Predicted effects of interface mutations in a nanobody against a bacterial thioesterase

The target is a bacterial thioesterase, a member of a broad class of enzymes that cleave thioester bonds; the sequence shown may be one domain of the protein.

Target sequence: MARIRIEAPGTIVYETLMDVRIGDINYANHLGNDALLRIAQEARLRLFRDWGYVDELHIDGVGIVVADAAICYLSEAFLGDVLRILVGTADIHRKGLDFIYQVIDDNSGREVARLKTGIVFFDYPARQVALMPESFSAKLGQ

The starting binder is a nanobody of 114 residues.

Starting design: QVQLVESGGGLVQVGGSLRLSCVVSGSISSTYSIGWYRQAPGKRREMVADIFRDGNILYAGSVKGRFTISRDNAKKTSYLQMNNVKPEDTGVYYCRLLSRTLYWGQGTQVTVSS

Both chains are numbered sequentially from their first residue. The binding effects and structures described here are computational predictions, not laboratory measurements.

In the starting model, the second binding loop (CDR2) lies against a target strand running from Val13 to Leu17. Binder Phe52 packs on target Glu15 and Thr16, binder Leu58 covers target Leu17, and binder Arg53 forms a salt bridge with target Glu15 while resting on target Ile12 and Leu86. Binder Asp50 pairs with target Arg84. Binder Asp54 sits near target Asp50, a like charge, while binder Asn56 hydrogen-bonds to that same target residue. In the third loop (CDR3), binder Arg96 forms a salt bridge with target Asp106 but also lies near target Arg84, and binder Leu102 packs on target Ser108 and Gly109. From the framework, binder Tyr37 hydrogen-bonds to target Arg84 and Asp106.

1. The first variant combines two CDR2 mutations, Phe52→His and Asp54→Leu. Predicted binding is greatly reduced, and the starting design remains the incumbent. Phe52 had packed on target Glu15 and Thr16, and Asp54 had faced the like charge of target Asp50. The model finds no reliable placement for the variant, so its new contacts cannot be read. Loss of the large aromatic surface at position 52 may contribute, but the two mutations are not separated.

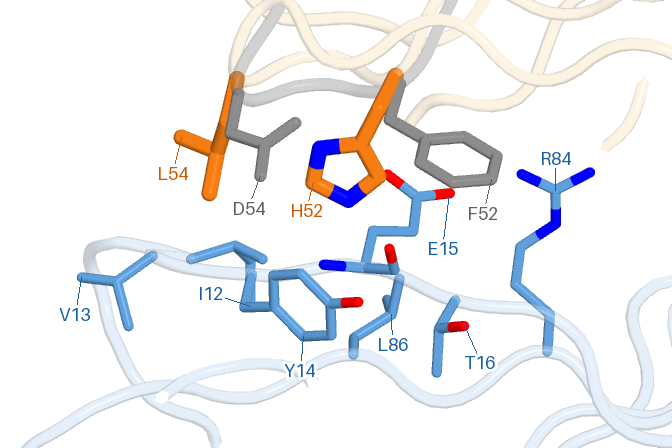
Close-up of Phe52→His and Asp54→Leu, laid onto the earlier design's pose, with the old side chains gray, the new ones orange and target residues Ile12, Val13, Tyr14, Glu15, Thr16, Arg84 and Leu86 blue. Each close-up shows one of several predicted models, with close polar atoms joined by dashes; the description keeps to bonds found in a majority of the models.

2. Asp54→Thr and Leu58→Met, both in CDR2, are introduced together. The variant is a better predicted binder and becomes the incumbent. Thr54 now packs on target Val13 and Tyr14, where Asp54 had sat near target Asp50; Met58 keeps the packing on target Leu17. Removing a negative charge from beside an acidic target residue plausibly helps, though the share of each mutation is unknown. Binder Leu102 loses its contact with target Gly109, and binder Arg53 comes near target Arg84.

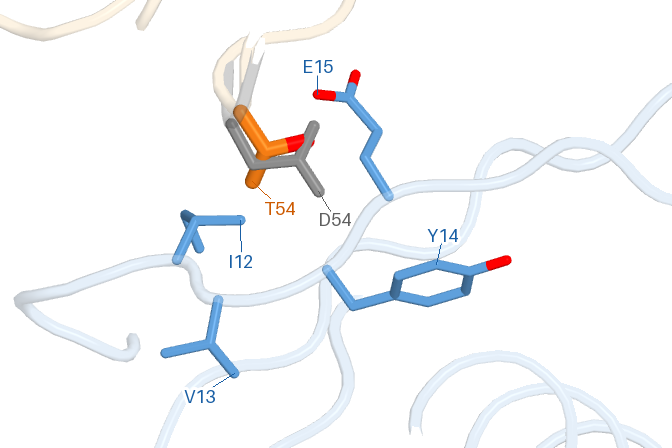
Close-up of Asp54→Thr with target residues Ile12, Val13, Tyr14 and Glu15.

3. The next mutation is Leu102→Gln in CDR3. By the model, this variant is less likely to bind, and the incumbent stands. Leu102 packs on target Ser108; Gln102 keeps that packing and adds hydrogen bonds to the backbone of target Asn107 and Ser108. Binder Leu98 also gains packing on target Arg84. The contacts therefore do not explain the decline, although the cost of burying a polar side chain may offset the new bonds.

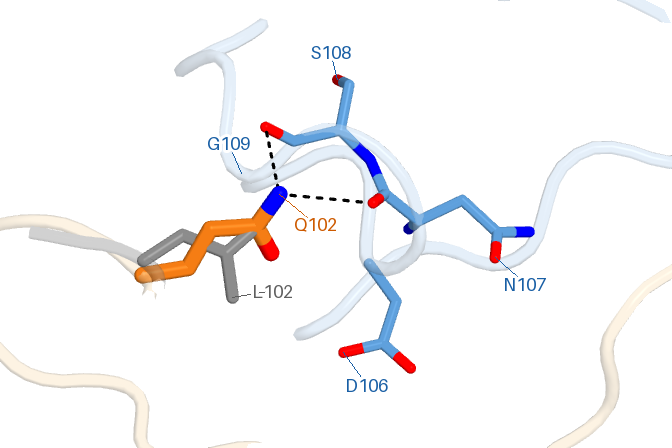
Close-up of Leu102→Gln with target residues Asp106, Asn107, Ser108 and Gly109.

4. Phe52→Leu in CDR2 is paired with Leu102→Pro in CDR3. Predicted binding falls sharply, and the incumbent is kept. In the incumbent, Phe52 packs on target Glu15, Thr16 and Leu17, while Leu102 packs on target Ser108. No dependable position emerges for the variant. Proline restricts the backbone and could disturb the loop, but this pair alone cannot show which mutation matters more.

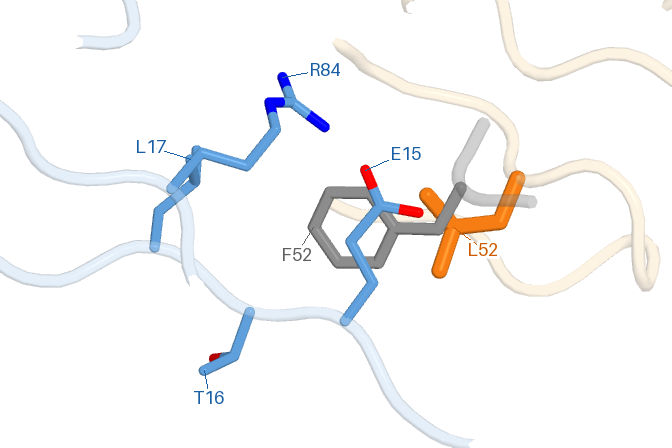
Close-up of Phe52→Leu, laid onto the earlier design's pose, with target residues Glu15, Thr16, Leu17 and Arg84.

5. Here Leu102→Pro is made alone. The variant is a much poorer predicted binder, leaving the incumbent in place. The leucine's packing on target Ser108 has no readable replacement, because the model does not settle on a binding position. This mutation is thus sufficient by itself for a large predicted loss, perhaps because proline's rigid ring does not suit this part of CDR3.

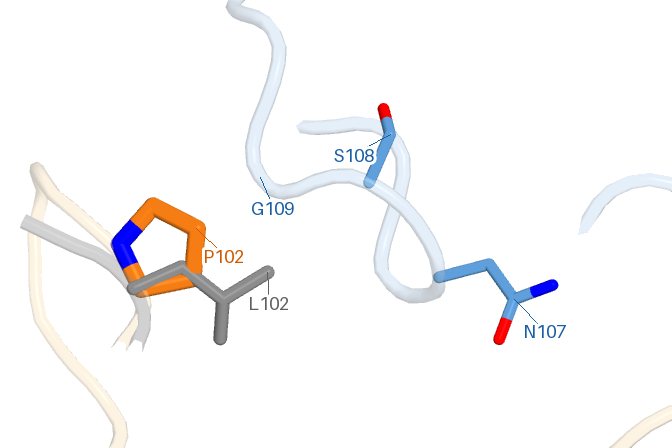
Close-up of Leu102→Pro, laid onto the earlier design's pose, with target residues Asn107, Ser108 and Gly109.

6. Asp50→Leu in CDR2 accompanies Leu98→Phe in CDR3. Binding is predicted to be far weaker, and the incumbent is retained. Asp50 forms a salt bridge with target Arg84 despite lying near the like charge of target Glu15; Leu98 only grazes target Arg84. The variant has no trustworthy modelled placement. A neutral leucine cannot replace the salt bridge, a likely part of the loss, though the effect of Phe98 is not isolated.

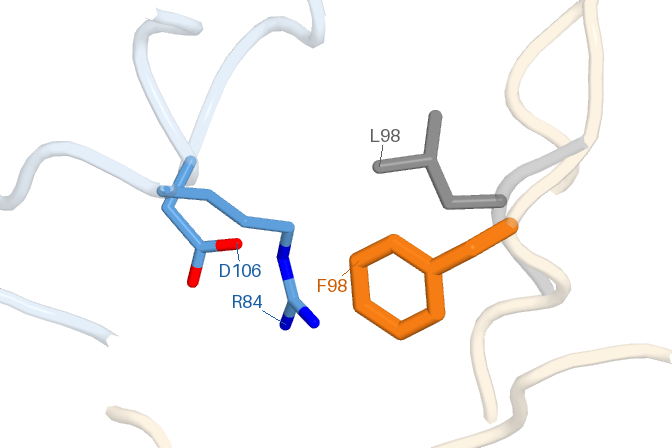
Close-up of Leu98→Phe, laid onto the earlier design's pose, with target residues Arg84 and Asp106.

7. Leu102→Ile is a subtle change in CDR3. The variant is nevertheless much less likely to bind, by the model, and the incumbent is unchanged. Leu102 packs on target Ser108, whereas Ile102 makes only marginal contact with target residues Asp106 to Gly109. Since the two side chains are similarly greasy and equal in size, the difference may lie in their shape.

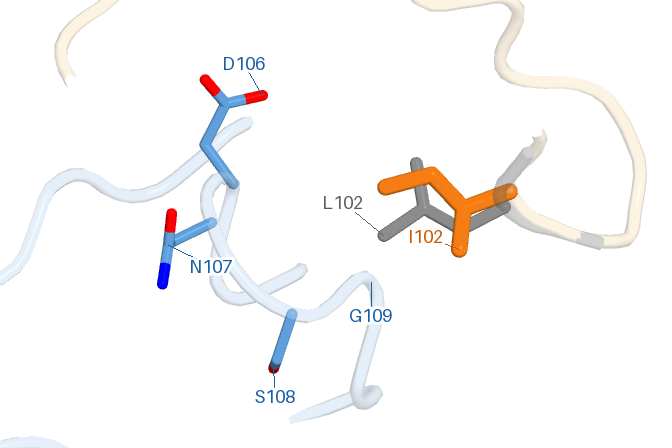
Close-up of Leu102→Ile with target residues Asp106, Asn107, Ser108 and Gly109.

8. Ser33→Phe places a large aromatic side chain in CDR1. Predicted binding is greatly reduced; the incumbent stays. Ser33 lies at the edge of target Glu15 and Arg84 with only slight contact. With Phe33, the model no longer gives a confident arrangement, which suggests that the bulky ring is poorly accommodated beside these charged residues.

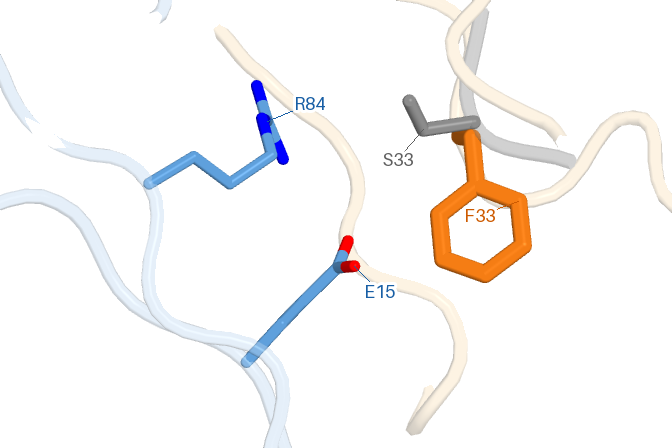
Close-up of Ser33→Phe with target residues Glu15 and Arg84.

9. Arg100→Thr alters CDR3 away from the direct interface. Predicted binding is improved, and this variant becomes the incumbent. Neither Arg100 nor Thr100 holds a lasting contact with the target. The recorded gain is elsewhere: binder Ser33 now hydrogen-bonds to target Arg84. That bond may contribute, but the contacts do not show how a change at position 100 brings it about.

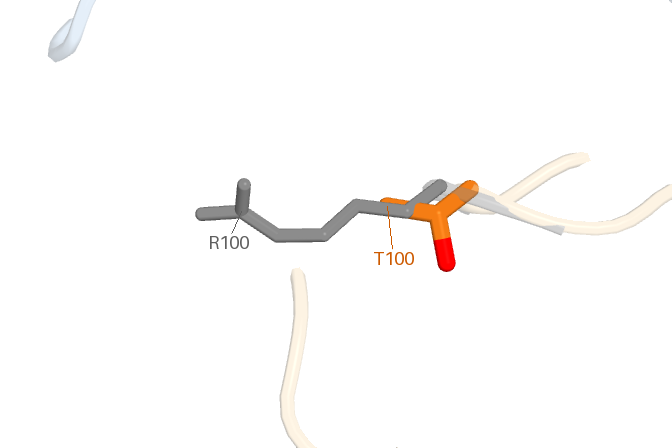
Close-up of Arg100→Thr, with no target residue close enough to be drawn.

10. Met58→Leu in CDR2 is combined with Thr101→Gly in CDR3. The result is a much poorer predicted binder, so the incumbent remains. Leu58 packs on target Leu17 just as Met58 did, and position 101 has no steady target contact before or after. Losses appear elsewhere: Ser33's hydrogen bond to target Arg84, Arg53's packing on target Glu15 and Arg96's packing on target Asp106. Glycine's flexibility could loosen CDR3, but neither mutation is tested alone.

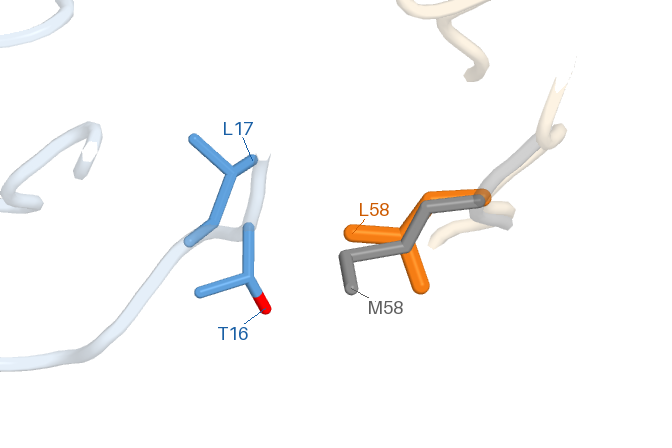
Close-up of Met58→Leu with target residues Thr16 and Leu17.

11. Arg53→Val removes a charged side chain from CDR2. Predicted binding is reduced, and the incumbent is not replaced. Arg53 packs on target Ile12, Glu15 and Leu86 and forms a salt bridge with target Glu15. Val53 retains only the hydrogen bond from its own backbone to target Glu15. The short, neutral side chain cannot supply the lost charge pairing, which plausibly outweighs relief from the nearby like charge of target Arg84.

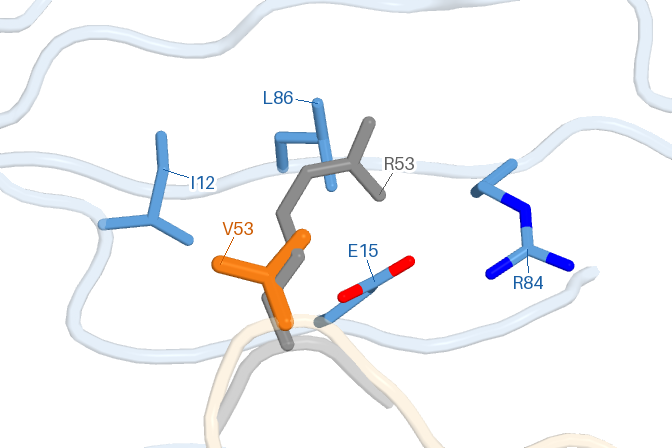
Close-up of Arg53→Val with target residues Ile12, Glu15, Arg84 and Leu86.

12. With Phe52→Pro, the CDR2 aromatic is replaced by a compact ring. Binding is predicted to be much weaker, and the incumbent holds. Phe52 packs on target Glu15, Thr16, Leu17 and Arg84; Pro52 reaches only target Glu15. Ser33's bond to target Arg84 and Arg96's packing on target Asp106 also disappear. The smaller side chain probably leaves too much of the Phe52 contact surface unfilled.

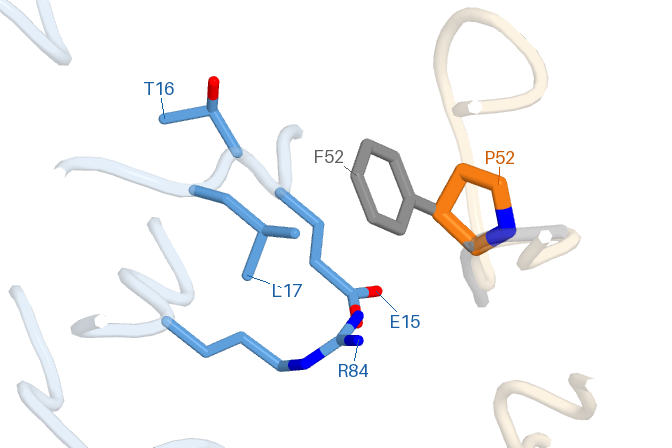
Close-up of Phe52→Pro with target residues Glu15, Thr16, Leu17 and Arg84.

13. Ser33→Lys in CDR1 and Phe52→Tyr in CDR2 are made together. By the model, the variant is far less likely to bind, and the incumbent persists. Lys33 forms a salt bridge with target Glu15, replacing Ser33's hydrogen bond to target Arg84, but Tyr52 has no stable target contact in place of Phe52's broad packing. The whole binder also adopts a different position. One new salt bridge apparently does not compensate, and the two mutations' effects remain entangled.

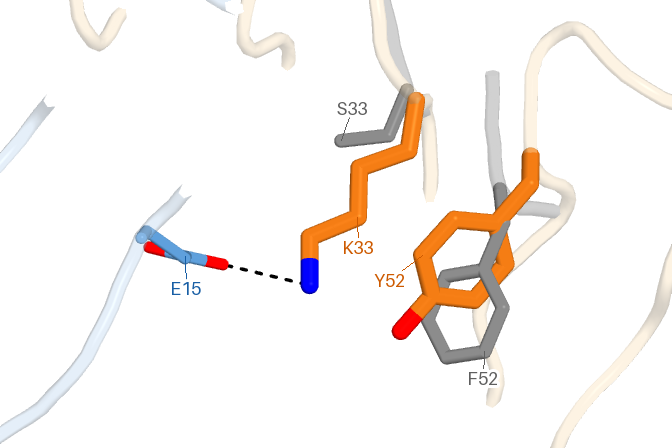
Close-up of Phe52→Tyr and Ser33→Lys, with the old binder laid onto the new pose and target residue Glu15 drawn.

14. Arg96→His changes a central CDR3 contact. The variant is a better predicted binder and is the new incumbent. Arg96 had a salt bridge with target Asp106 and packed on it, but lay near target Arg84. His96 gives up the salt bridge and packing while keeping the hydrogen bond to Asp106's backbone. Easing the repulsion from target Arg84 may explain the gain. Binder Ser33 switches its hydrogen bond from target Arg84 to Glu15, and binder Arg44 gains one to the backbone of target Leu79.

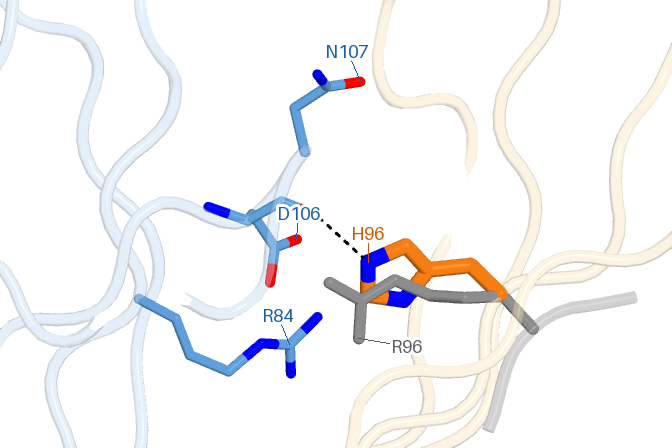
Close-up of Arg96→His with target residues Arg84, Asp106 and Asn107.

15. His96→Asn keeps a polar side chain at the same position. Predicted binding nonetheless drops greatly, and the incumbent is kept. His96 hydrogen-bonds to the backbone of target Asp106; for Asn96, no credible placement is available to show whether that bond survives. Asparagine is smaller and lacks an aromatic ring, so polarity alone may not be enough here.

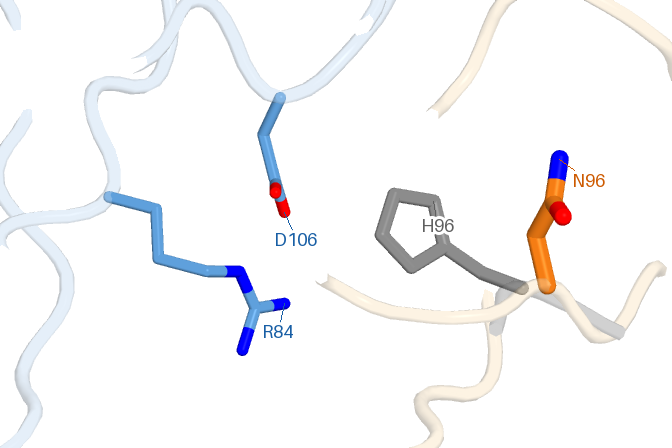
Close-up of His96→Asn, laid onto the earlier design's pose, with target residues Arg84 and Asp106.

16. Asp50→Ile substitutes a greasy side chain in CDR2. This is a far poorer predicted binder, and the incumbent stays. Asp50 has a salt bridge with target Arg84, although target Glu15 and Asp106 are nearby like charges. Ile50 cannot form that salt bridge, and the model fails to place the variant with confidence. The favorable pairing with Arg84 therefore seems to matter more than the neighboring repulsion.

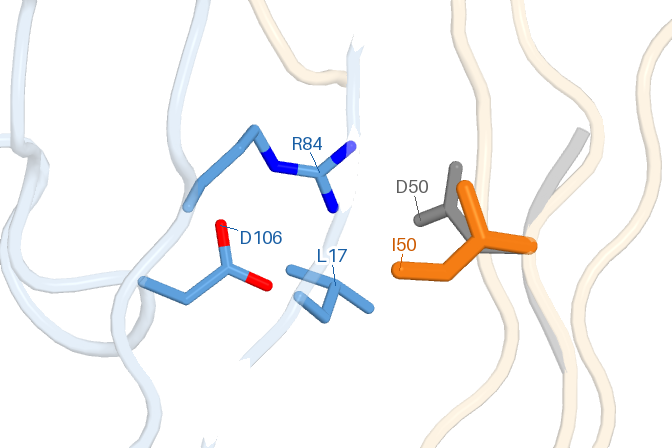
Close-up of Asp50→Ile, laid onto the earlier design's pose, with target residues Leu17, Arg84 and Asp106.

17. Phe52→Leu is now tested by itself. Predicted binding is reduced, and the incumbent is retained. Phe52 packs on target Glu15, Thr16 and Leu17, whereas Leu52 packs only on Glu15. Met58 gains contact with target Thr16, and Ser33 exchanges its hydrogen bond to target Glu15 for one to Arg84. These changes do not restore the prediction, consistent with leucine being too small to cover the same surface.

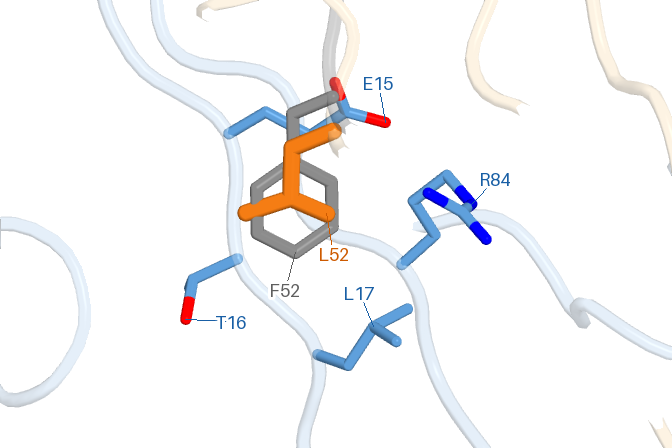
Close-up of Phe52→Leu with target residues Glu15, Thr16, Leu17 and Arg84.

The overall best design is the incumbent established by Arg96→His. It also carries Asp54→Thr, Leu58→Met and Arg100→Thr, and is predicted to be a much better binder than the starting design.

Final design: QVQLVESGGGLVQVGGSLRLSCVVSGSISSTYSIGWYRQAPGKRREMVADIFRTGNIMYAGSVKGRFTISRDNAKKTSYLQMNNVKPEDTGVYYCHLLSTTLYWGQGTQVTVSS

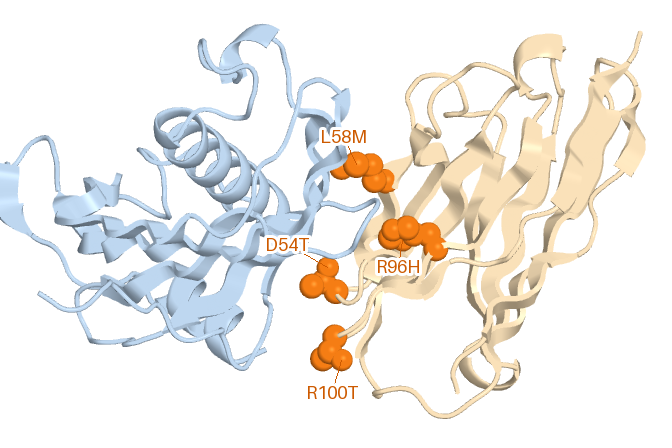
The whole final complex, with the target pale blue, the binder pale orange and the side chains that differ from the start shown as orange spheres.

What this target wants, according to the predictions, is a CDR2 that combines charge pairing with close packing along the Val13–Leu17 strand. They favor an acidic Asp50 opposite target Arg84, a basic Arg53 opposite target Glu15, and a broad aromatic Phe52 over target Glu15, Thr16 and Leu17. Leucine at position 52 is poorer and proline much poorer; histidine and tyrosine appear only in unsuccessful combinations. Thr54 fits beside target Val13 and Tyr14 without the negative charge of aspartate, but its benefit is not separated from that of Met58. Both methionine and leucine can cover target Leu17 from position 58.

In CDR3, the predictions favor His96 near target Asp106 and Arg84: arginine is acceptable but poorer, and asparagine is much poorer. Leu102 is preferred against the target's Asn107–Gly109 loop, where glutamine, isoleucine and proline all lower predicted binding. Thr100 is favored over arginine for reasons the contacts leave unclear. In CDR1, small, polar Ser33 suits the space near target Glu15 and Arg84; phenylalanine there is strongly disfavored, while lysine is unresolved because it was tested only with Tyr52. The main things to avoid are losing the charge partners at positions 50 and 53, shrinking the aromatic surface at 52, and assuming that an added hydrogen bond or salt bridge will make up for a poor fit.